# Fitting a minibinder to the charged surface of MutT1

This site on the hydrolase MutT1, from Actinomycetota, mixes arginines and lysines with carboxylates, tyrosines and histidines. A binder must find partners for the charges it takes out of water, cover the aromatic rings and keep like charges apart, all with one backbone.

Target sequence: MVLPKKTVEAAGGVVLRDREGGGVEVLLVHRPRYDDWSLPKGKLERGESFEDAAVREVLEETGLRCRLRDELEEVRYEDHKGRPKIVRYWLMDVAEDHGFEPNDEVDELRWLELHAAAALLTYEHDKELVAQTAAGGPAA

Starting minibinder, 88 residues: MEESFAGYGEAFRRHYRRLERVAAAARRVAERTGNEEARRLAEQIVRDYEDGGDPEITAEAMRRSWRYSLRLLRRTRAILREDRAARR

Backbone model:
């Protein structure tokens, strides 16, 4: 009997802050393993909601405790072991900054305005999430 | 269900199976030496293997990931050699 593979669940955030002089910046993380730039995200722990995981993972990776805003379009794909994977993302505002400590998963943070962020992001689905933010954001 | 998970081809899956073997090798060195740095390095390789890459990962990103893991394993093996030399 072949059982279906369990879905891997992850959550992350598009973390925003206001710029001096107007406009909005988004937070990107650098991962040394891939030498890439991406949005902070991680797997749910057992029994954890997606919302709680999103806040926890951003705090762990960046040192920022955030408040959730609107949920963005979820991302679905197959992981490297052939398991279905779902990643849910939220817009987030910074509530507290506990300080960033580089670690083996994330070694650099960068705050960028939305167009620059989209240009630096490595993966198209991350660029689409940021574009989604620009289209629906307070720029009106 | 006929929908495919073919976004990760056989070459990609083969790459991650190789990475699993590297993780096992690193774990064995950590166990033999009892060294905390070796243990941390082995755990790092295992965690990276278990988490995998993004769906748009490229052949170049796979090569970077592979080289990164080999660098960690080489450091782990150096710790083993240092440990053996110190016991002489």
């Amino acid at each position: 009997m072949v059982l279906p593979k369990k879905t891997v669940e992850a959550a992350g955030g598009v973390v925003l802050r206001d710029r001096e002089g107007g406009g909005v910046e988004v937070l990107l993380v650098h991962r040394p393993r891939y030498d890439d730039w991406s949005l902070p995200k991680g797997k749910l722990e057992r029994g954890e909601s997606f919302e709680d995981a999103a806040v926890r993972e951003v705090l762990e990776e960046t040192g920022l405790r955030c408040r959730l805003r609107d949920e963005l379009e979820e991302v679905r794909y197959e992981d490297h072991k052939g398991r279905p994977k779902i990643v849910r993302y939220w817009l987030m505002d910074v509530a507290e900054d506990h300080g960033f400590e580089p670690n083996d998963e994330v070694d650099e943070l960068r705050w960028l305005e939305l167009h620059a962020a989209a240009a630096l992001l490595t993966y198209e689905h991350d660029k689409e999430l940021v574009a989604q933010t620009a289209a629906g954001g307070p720029a009106a | 269900m006929e929908e495919s998970f073919a976004g990760y081809g056989e070459a990609f899956r083969r790459h991650y199976r190789r990475l699993e073997r590297v993780a096992a090798a690193a774990r064995r060195v950590a166990e033999r030496t009892g060294n905390e740095e070796a243990r941390r390095l082995a755990e790092q390789i295992v965690r990276d293997y278990e988490d995998g890459g993004d769906p748009e990962i490229t052949a170049e990103a796979m090569r970077r990931s592979w080289r990164y893991s080999l660098r960690l394993l080489r450091r782990t093996r150096a710790i083993l050699r240092e440990d053996r030399a110190a016991r002489r």

Every structure and outcome here comes from computational prediction, with no laboratory measurement behind it.

The binder has three helices, and a central loop between the second and third lies against the target. Each variant is made from the incumbent, the best design so far, and compared with it. Target residues are always labelled as such, and the others belong to the binder.

## The second helix and its neighbours

The substitutions D48→Q + Y49→L are predicted to weaken binding. D48 forms a salt bridge with target R33, while Y49 rests against target K81 and hydrogen-bonds through its backbone to target H80. The variant has no reliable placement, so lost charge pairing and lost aromatic surface are only inferred causes.

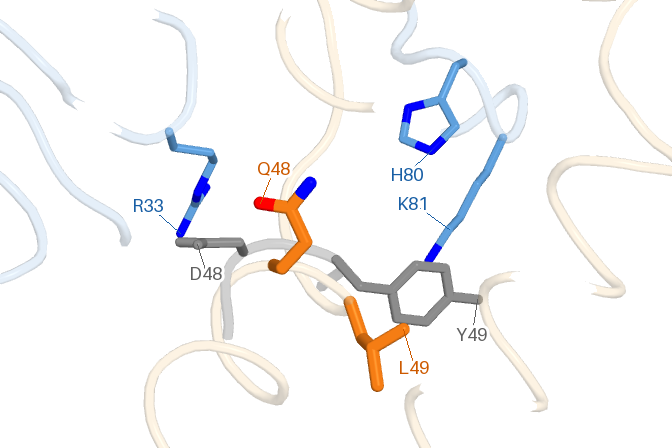
D48→Q + Y49→L beside target R33, H80 and K81, with old side chains gray, new ones orange and target residues blue. Each close-up shows one of several predicted models, with close polar atoms joined by dashes; the description keeps to bonds found in a majority of the models.

F5→M + P55→E + S65→A underperforms in silico. Originally F5 touches target E78, P55 lies against target Y77 and H125, and S65 hydrogen-bonds to target R33. The new geometry is uncertain, but losing proline's rigidity or serine's hydroxyl could matter.

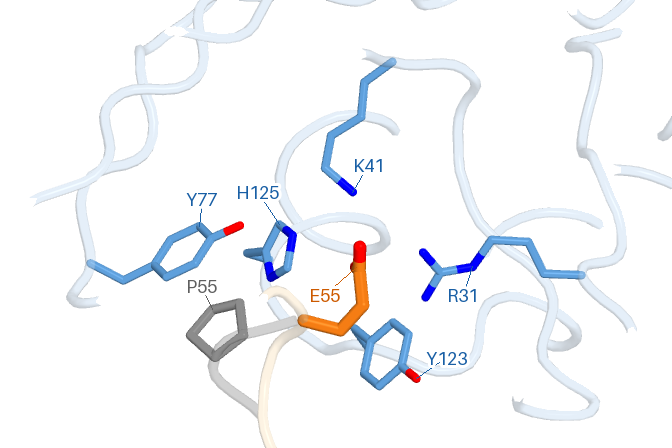
P55→E laid onto the incumbent's pose, near target Y77, Y123 and H125.

With D48→Q + E50→N + E56→D, predicted affinity is lower. Neutral amides replace the acids paired with target R33 and K81, and a shorter side chain replaces E56, which reaches the backbone of target E124. Weaker electrostatic attraction is plausible, although no dependable structure confirms it.

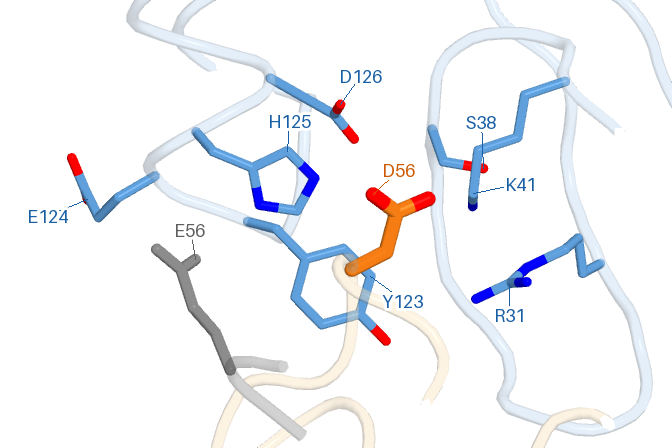
E56→D laid onto the incumbent's pose, near target Y123, E124 and H125.

L19→M + D48→R + S69→T is predicted to destabilize the complex. All three positions face target R33: L19 grazes it, D48 pairs with its charge and S69 hydrogen-bonds to it. The variant's contacts are unresolved, but an arginine facing another arginine suggests repulsion. The starting design remains the incumbent.

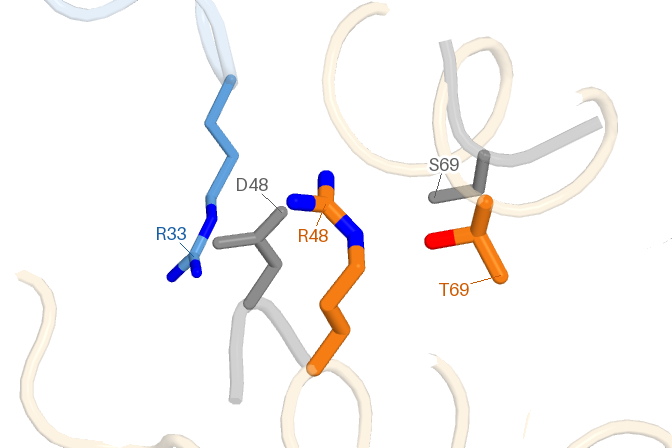
D48→R + S69→T beside target R33.

## Around target R31 and Y34

D54→E + R64→F is predicted to strengthen binding. E54 keeps the salt bridges to target R31 and K41 without aspartate's close approach to the like-charged target D36. At position 64, a hydrogen bond to the backbone of target Y34 gives way to a ring lying across target R33, Y34 and D35. Either reduced repulsion or added packing could explain the gain. Both substitutions carry forward in the new incumbent.

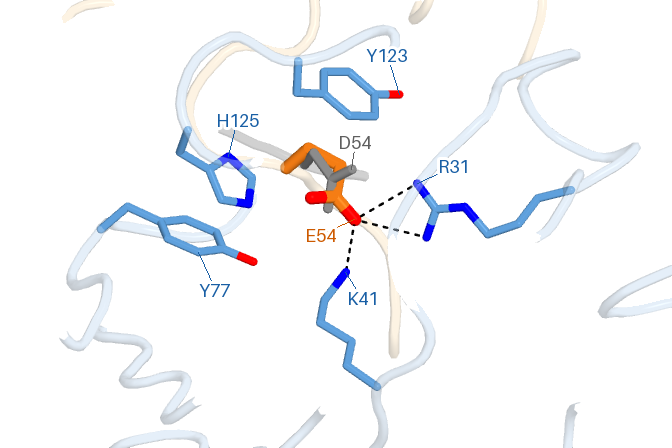
D54→E among target R31, K41, Y123 and H125.

P55→A + F64→W underperforms by a wide margin in silico. Alanine removes the proline ring that meets target Y77, and tryptophan enlarges the side chain lying along target R33 to D35. A looser loop or crowding may be responsible, but the variant cannot be placed with confidence.

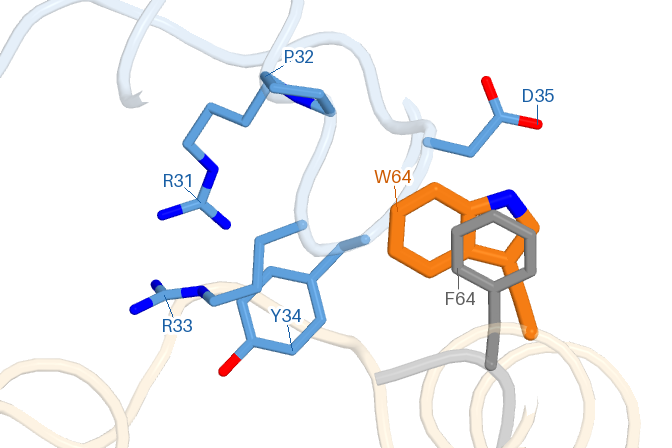
F64→W laid onto the incumbent's pose, beside target R33, Y34 and D35.

For F5→W + I57→V + M62→W, predicted affinity is much lower. In the incumbent, F5 has no consistent partner, I57 leans on target Y34 and M62 only brushes target H80. Valine offers less packing surface and the tryptophans demand room, although without a settled pose neither explanation can be checked.

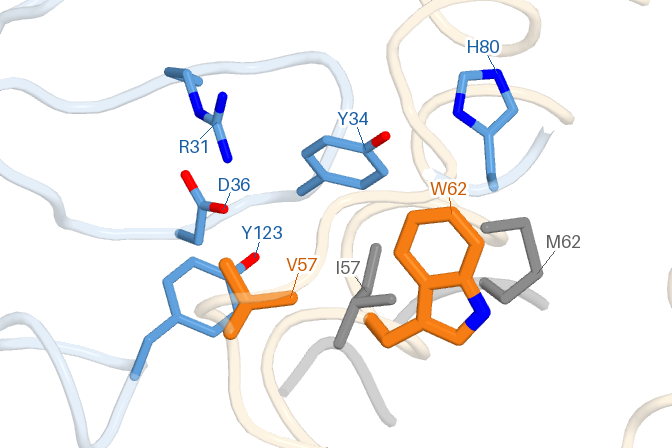
I57→V + M62→W laid onto the incumbent's pose, near target Y34, H80 and Y123.

E54→S + Y68→R is predicted to weaken binding sharply. Serine removes the charge paired with target R31 and K41, while arginine replaces a ring resting on target P32 and R33. No clear arrangement emerges, but both changes make the binder more positive beside basic target residues, a likely cost.

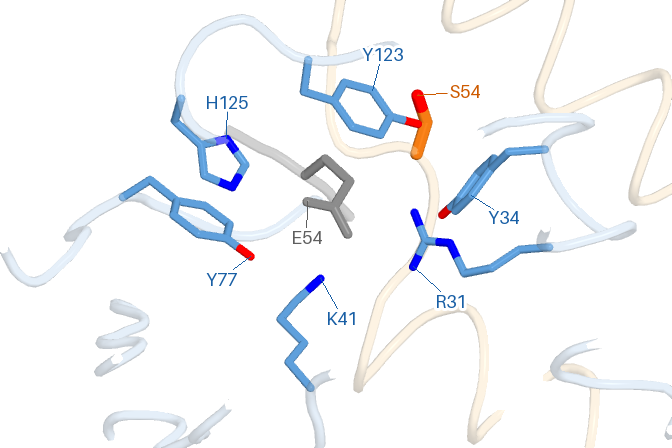
E54→S laid onto the incumbent's pose, near target R31, K41 and Y123.

F5→V + G53→W + S65→M is predicted to destabilize the complex greatly. The backbone of G53 hydrogen-bonds to target Y34 and Y77, and S65 sits against target Y34. Glycine permits close approaches and turns that other residues resist, so bulk may distort this loop, though the new contacts are unknown.

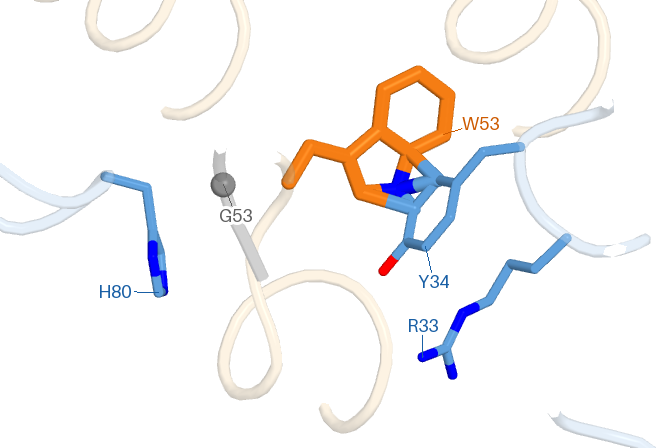
G53→W near target R33, Y34 and H80.

Predicted affinity falls steeply with P55→F + I57→L. P55 and I57 meet target Y77 and Y34, respectively. Both replacements are hydrophobic, yet the variant finds no convincing position, which suggests that shape or loop geometry matters beyond hydrophobicity.

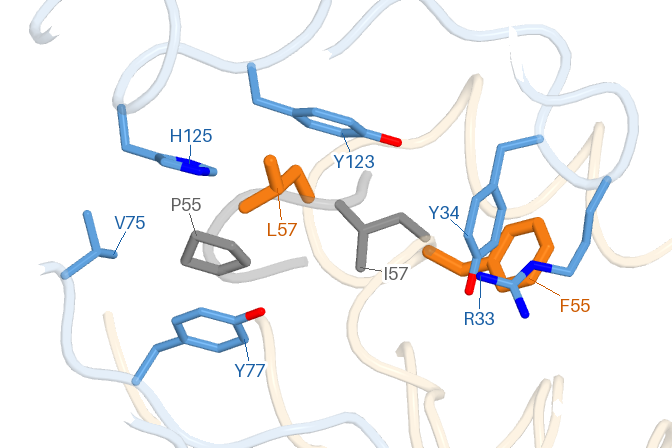
P55→F + I57→L laid onto the incumbent's pose, near target Y34 and Y77.

## The central loop and target Y77 to R83

E3→Q + E50→K strongly underperforms in silico. E3 has no lasting target contact, whereas E50 forms a salt bridge with target K81 and a backbone hydrogen bond to target R83. Charge reversal at position 50 is the likelier cause, though it is not isolated and the resulting pose is uncertain.

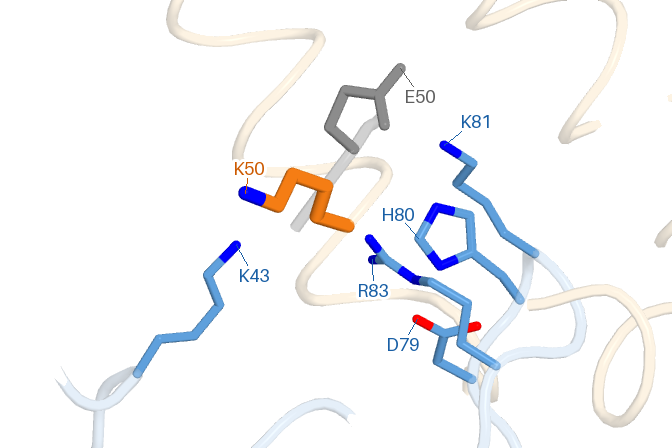
E50→K laid onto the incumbent's pose, near target K43, K81 and R83.

G53→D + E54→L is predicted to weaken binding substantially. It adds a side chain where the backbone approaches target Y34 and Y77, and deprives target R31 and K41 of an acidic partner. The complex is poorly defined, but moving the acid one position along apparently does not compensate.

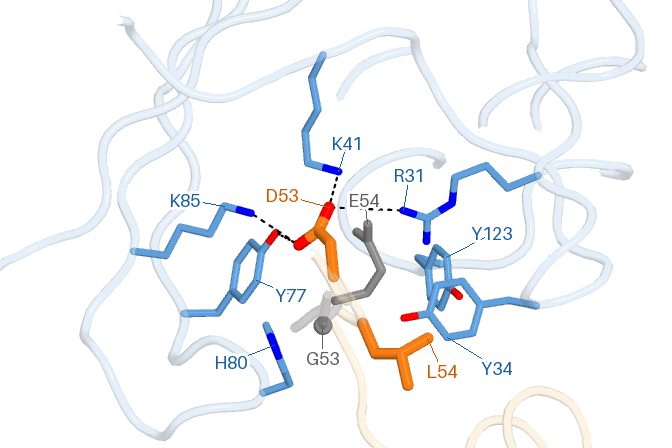
G53→D + E54→L among target R31, Y34, K41 and Y77.

With F12→H + S65→V, predicted affinity is far lower. F12 makes only glancing contact with target H80, and S65 adjoins target Y34. Branched valine might crowd that tyrosine, or histidine might disturb the binder's own packing. With no trustworthy new pose, these modest contacts leave the size of the loss unexplained.

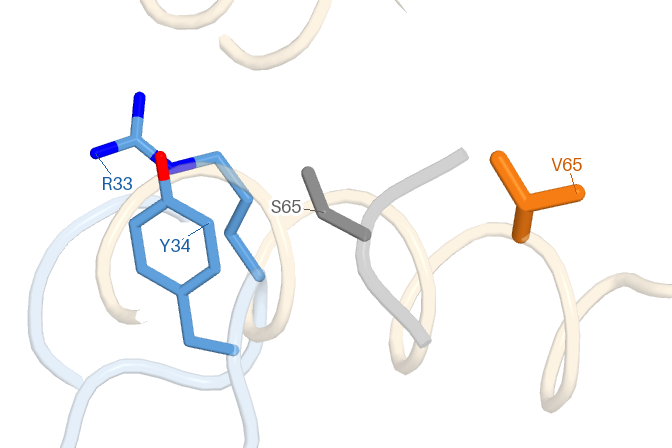
S65→V laid onto the incumbent's pose, beside target R33 and Y34.

E50→D + E54→D + P55→V is predicted to destabilize the complex severely. Both acids keep their charge but have less reach, position 50 toward target K81 and position 54 toward target R31 and K41. Valine also replaces the proline against target Y77. The new contacts are undetermined, and no single substitution can be blamed.

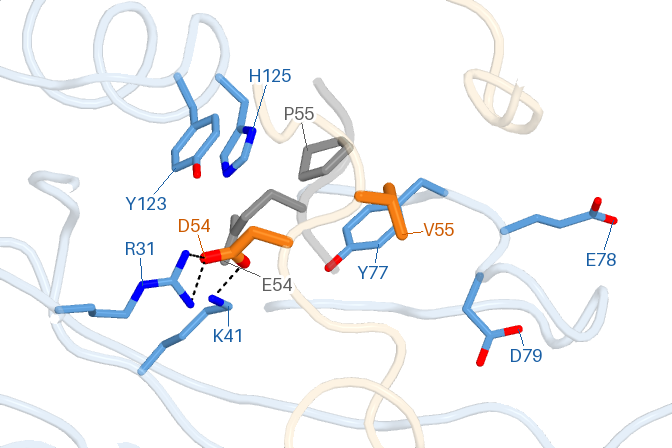
E54→D + P55→V near target R31, K41 and Y77.

E50→R + G52→Y underperforms heavily in silico. Arginine brings positive charge to the position paired with target K81, and tyrosine replaces a glycine whose backbone hydrogen-bonds to target H80. Repulsion and loop strain are reasonable inferences, with no reliable model to separate them.

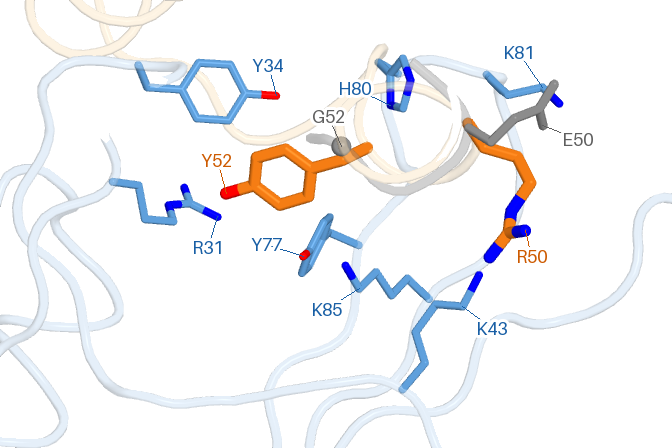
E50→R + G52→Y laid onto the incumbent's pose, near target K43, H80 and K81.

For E3→H + P55→V + Y68→F, predicted binding is much weaker. Position 3 has no regular partner, and phenylalanine preserves the ring that meets target P32 and R33. Suspicion therefore falls on losing proline beside target Y77, although the pose is unresolved and the missing hydroxyl could contribute.

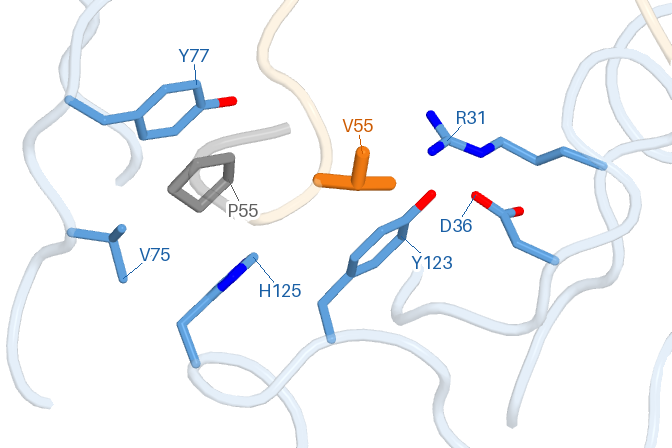
P55→V laid onto the incumbent's pose, near target Y77, Y123 and H125.

## Target Y34, Y123 and H80

I57→M + A61→Q + F64→R is predicted to strengthen binding greatly. M57 maintains contact with target Y34. Where A61 scarcely reaches that ring, Q61 lies against it and hydrogen-bonds to target Y123. R64 touches target D35, giving up phenylalanine's wider coverage.

The binder also shifts: S65 gains hydrogen bonds to target R33, and the Y49 backbone bonds to target K81. Meanwhile Q44 leaves target D104, and the backbones of D48 and G53 lose their bonds to target R33 and Y34, respectively. Glutamine's length and polar tip plausibly suit the two tyrosines, but credit belongs to the whole set, which becomes the incumbent.

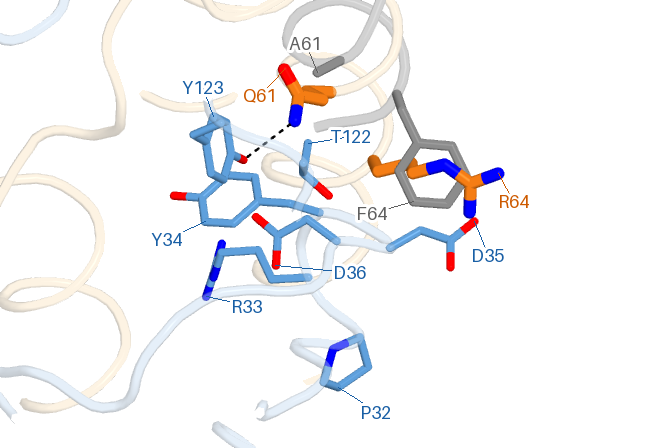
A61→Q + F64→R near target R33, Y34, D35 and Y123.

E36→P + E54→D outperforms that incumbent in silico. Position 36 has no persistent target contact before or after, so any effect of proline is probably indirect. D54 gives up the salt bridges to target R31 and K41, keeps its contact with target Y123 and its hydrogen bond to target H125, and adds packing against that histidine and a backbone bond to target H80.

Nearby, E56 and M57 settle against target Y123 and E56 bonds to the backbone of target H125, while P55 loses contact with that residue. Aspartate also appears at position 54 in less favored designs, so its value seems to depend on its surroundings. Both substitutions carry forward.

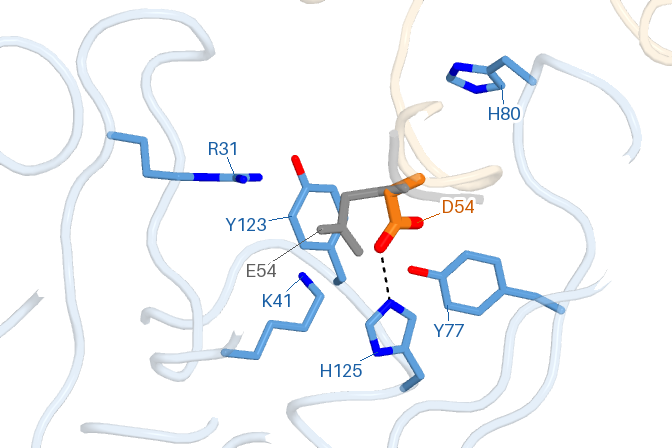
E54→D among target R31, K41, H80, Y123 and H125.

Y8→W + L19→W gives much lower predicted affinity. Y8 both touches and hydrogen-bonds to target H80, whereas W8 lies against target D79 and H80 without that bond. L19 skims target R33, while W19 reaches target Y34. The Y49 backbone also gains a bond to target H80, and E56 meets target H125. The lost tyrosine bond or the extra bulk may outweigh these additions, but the contacts alone do not explain so large a drop.

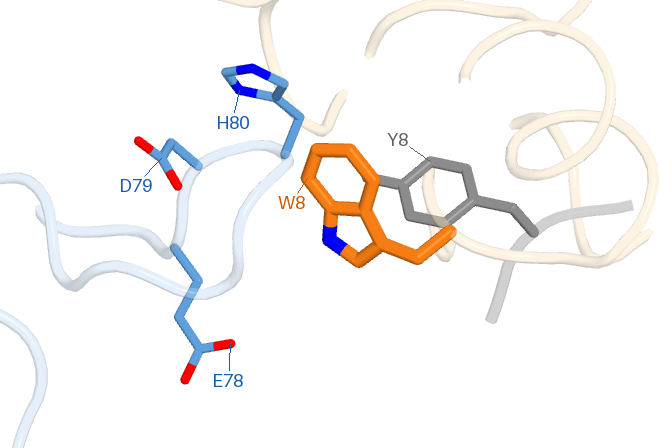
Y8→W beside target E78, D79 and H80.

## The interface as a whole

The best design overall carries E36→P + I57→M + A61→Q, with positions 54 and 64 back at their starting residues. It far outperforms the start in silico, and its interface is modelled with confidence.

Final sequence: MEESFAGYGEAFRRHYRRLERVAAAARRVAERTGNPEARRLAEQIVRDYEDGGDPEMTAEQMRRSWRYSLRLLRRTRAILREDRAARR

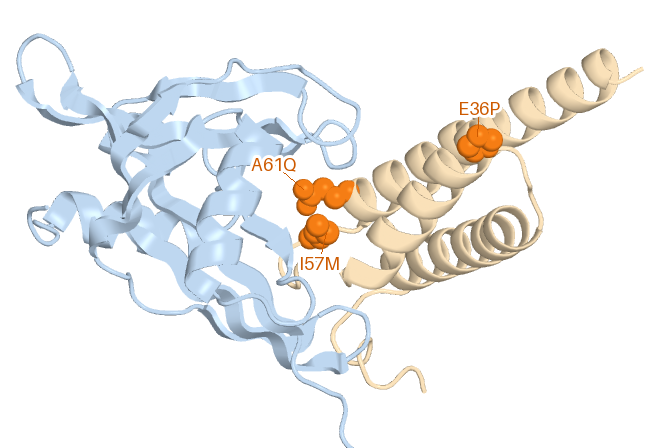
The whole final complex, with the target pale blue, the binder pale orange and side chains that differ from the start as orange spheres.

The predictions favor acids at D48, E50 and D51, facing target R33, K81 and K43, followed by a compact loop that keeps G52, G53 and P55, the proline against target Y77. Position 54 appears to suit an acid, whose preferred length depends on context. In the final pose, D54 and E56 engage target Y123 to H125.

They also favor flexible M57 and polar Q61 together against target Y34 and Y123. Small hydroxyl side chains at S65 and S69 bond to target R33, Y68 covers target P32 and R33, and R64 and R75 meet target D35 and D104. Aromatic Y8, F12 and Y16 gather around target H80.

The changes to avoid, by these predictions, are neutralizing or reversing the acids, replacing the loop's glycines or proline, and adding tryptophan bulk around the interface. Because every variant combines substitutions, each preference for a single position remains an inference.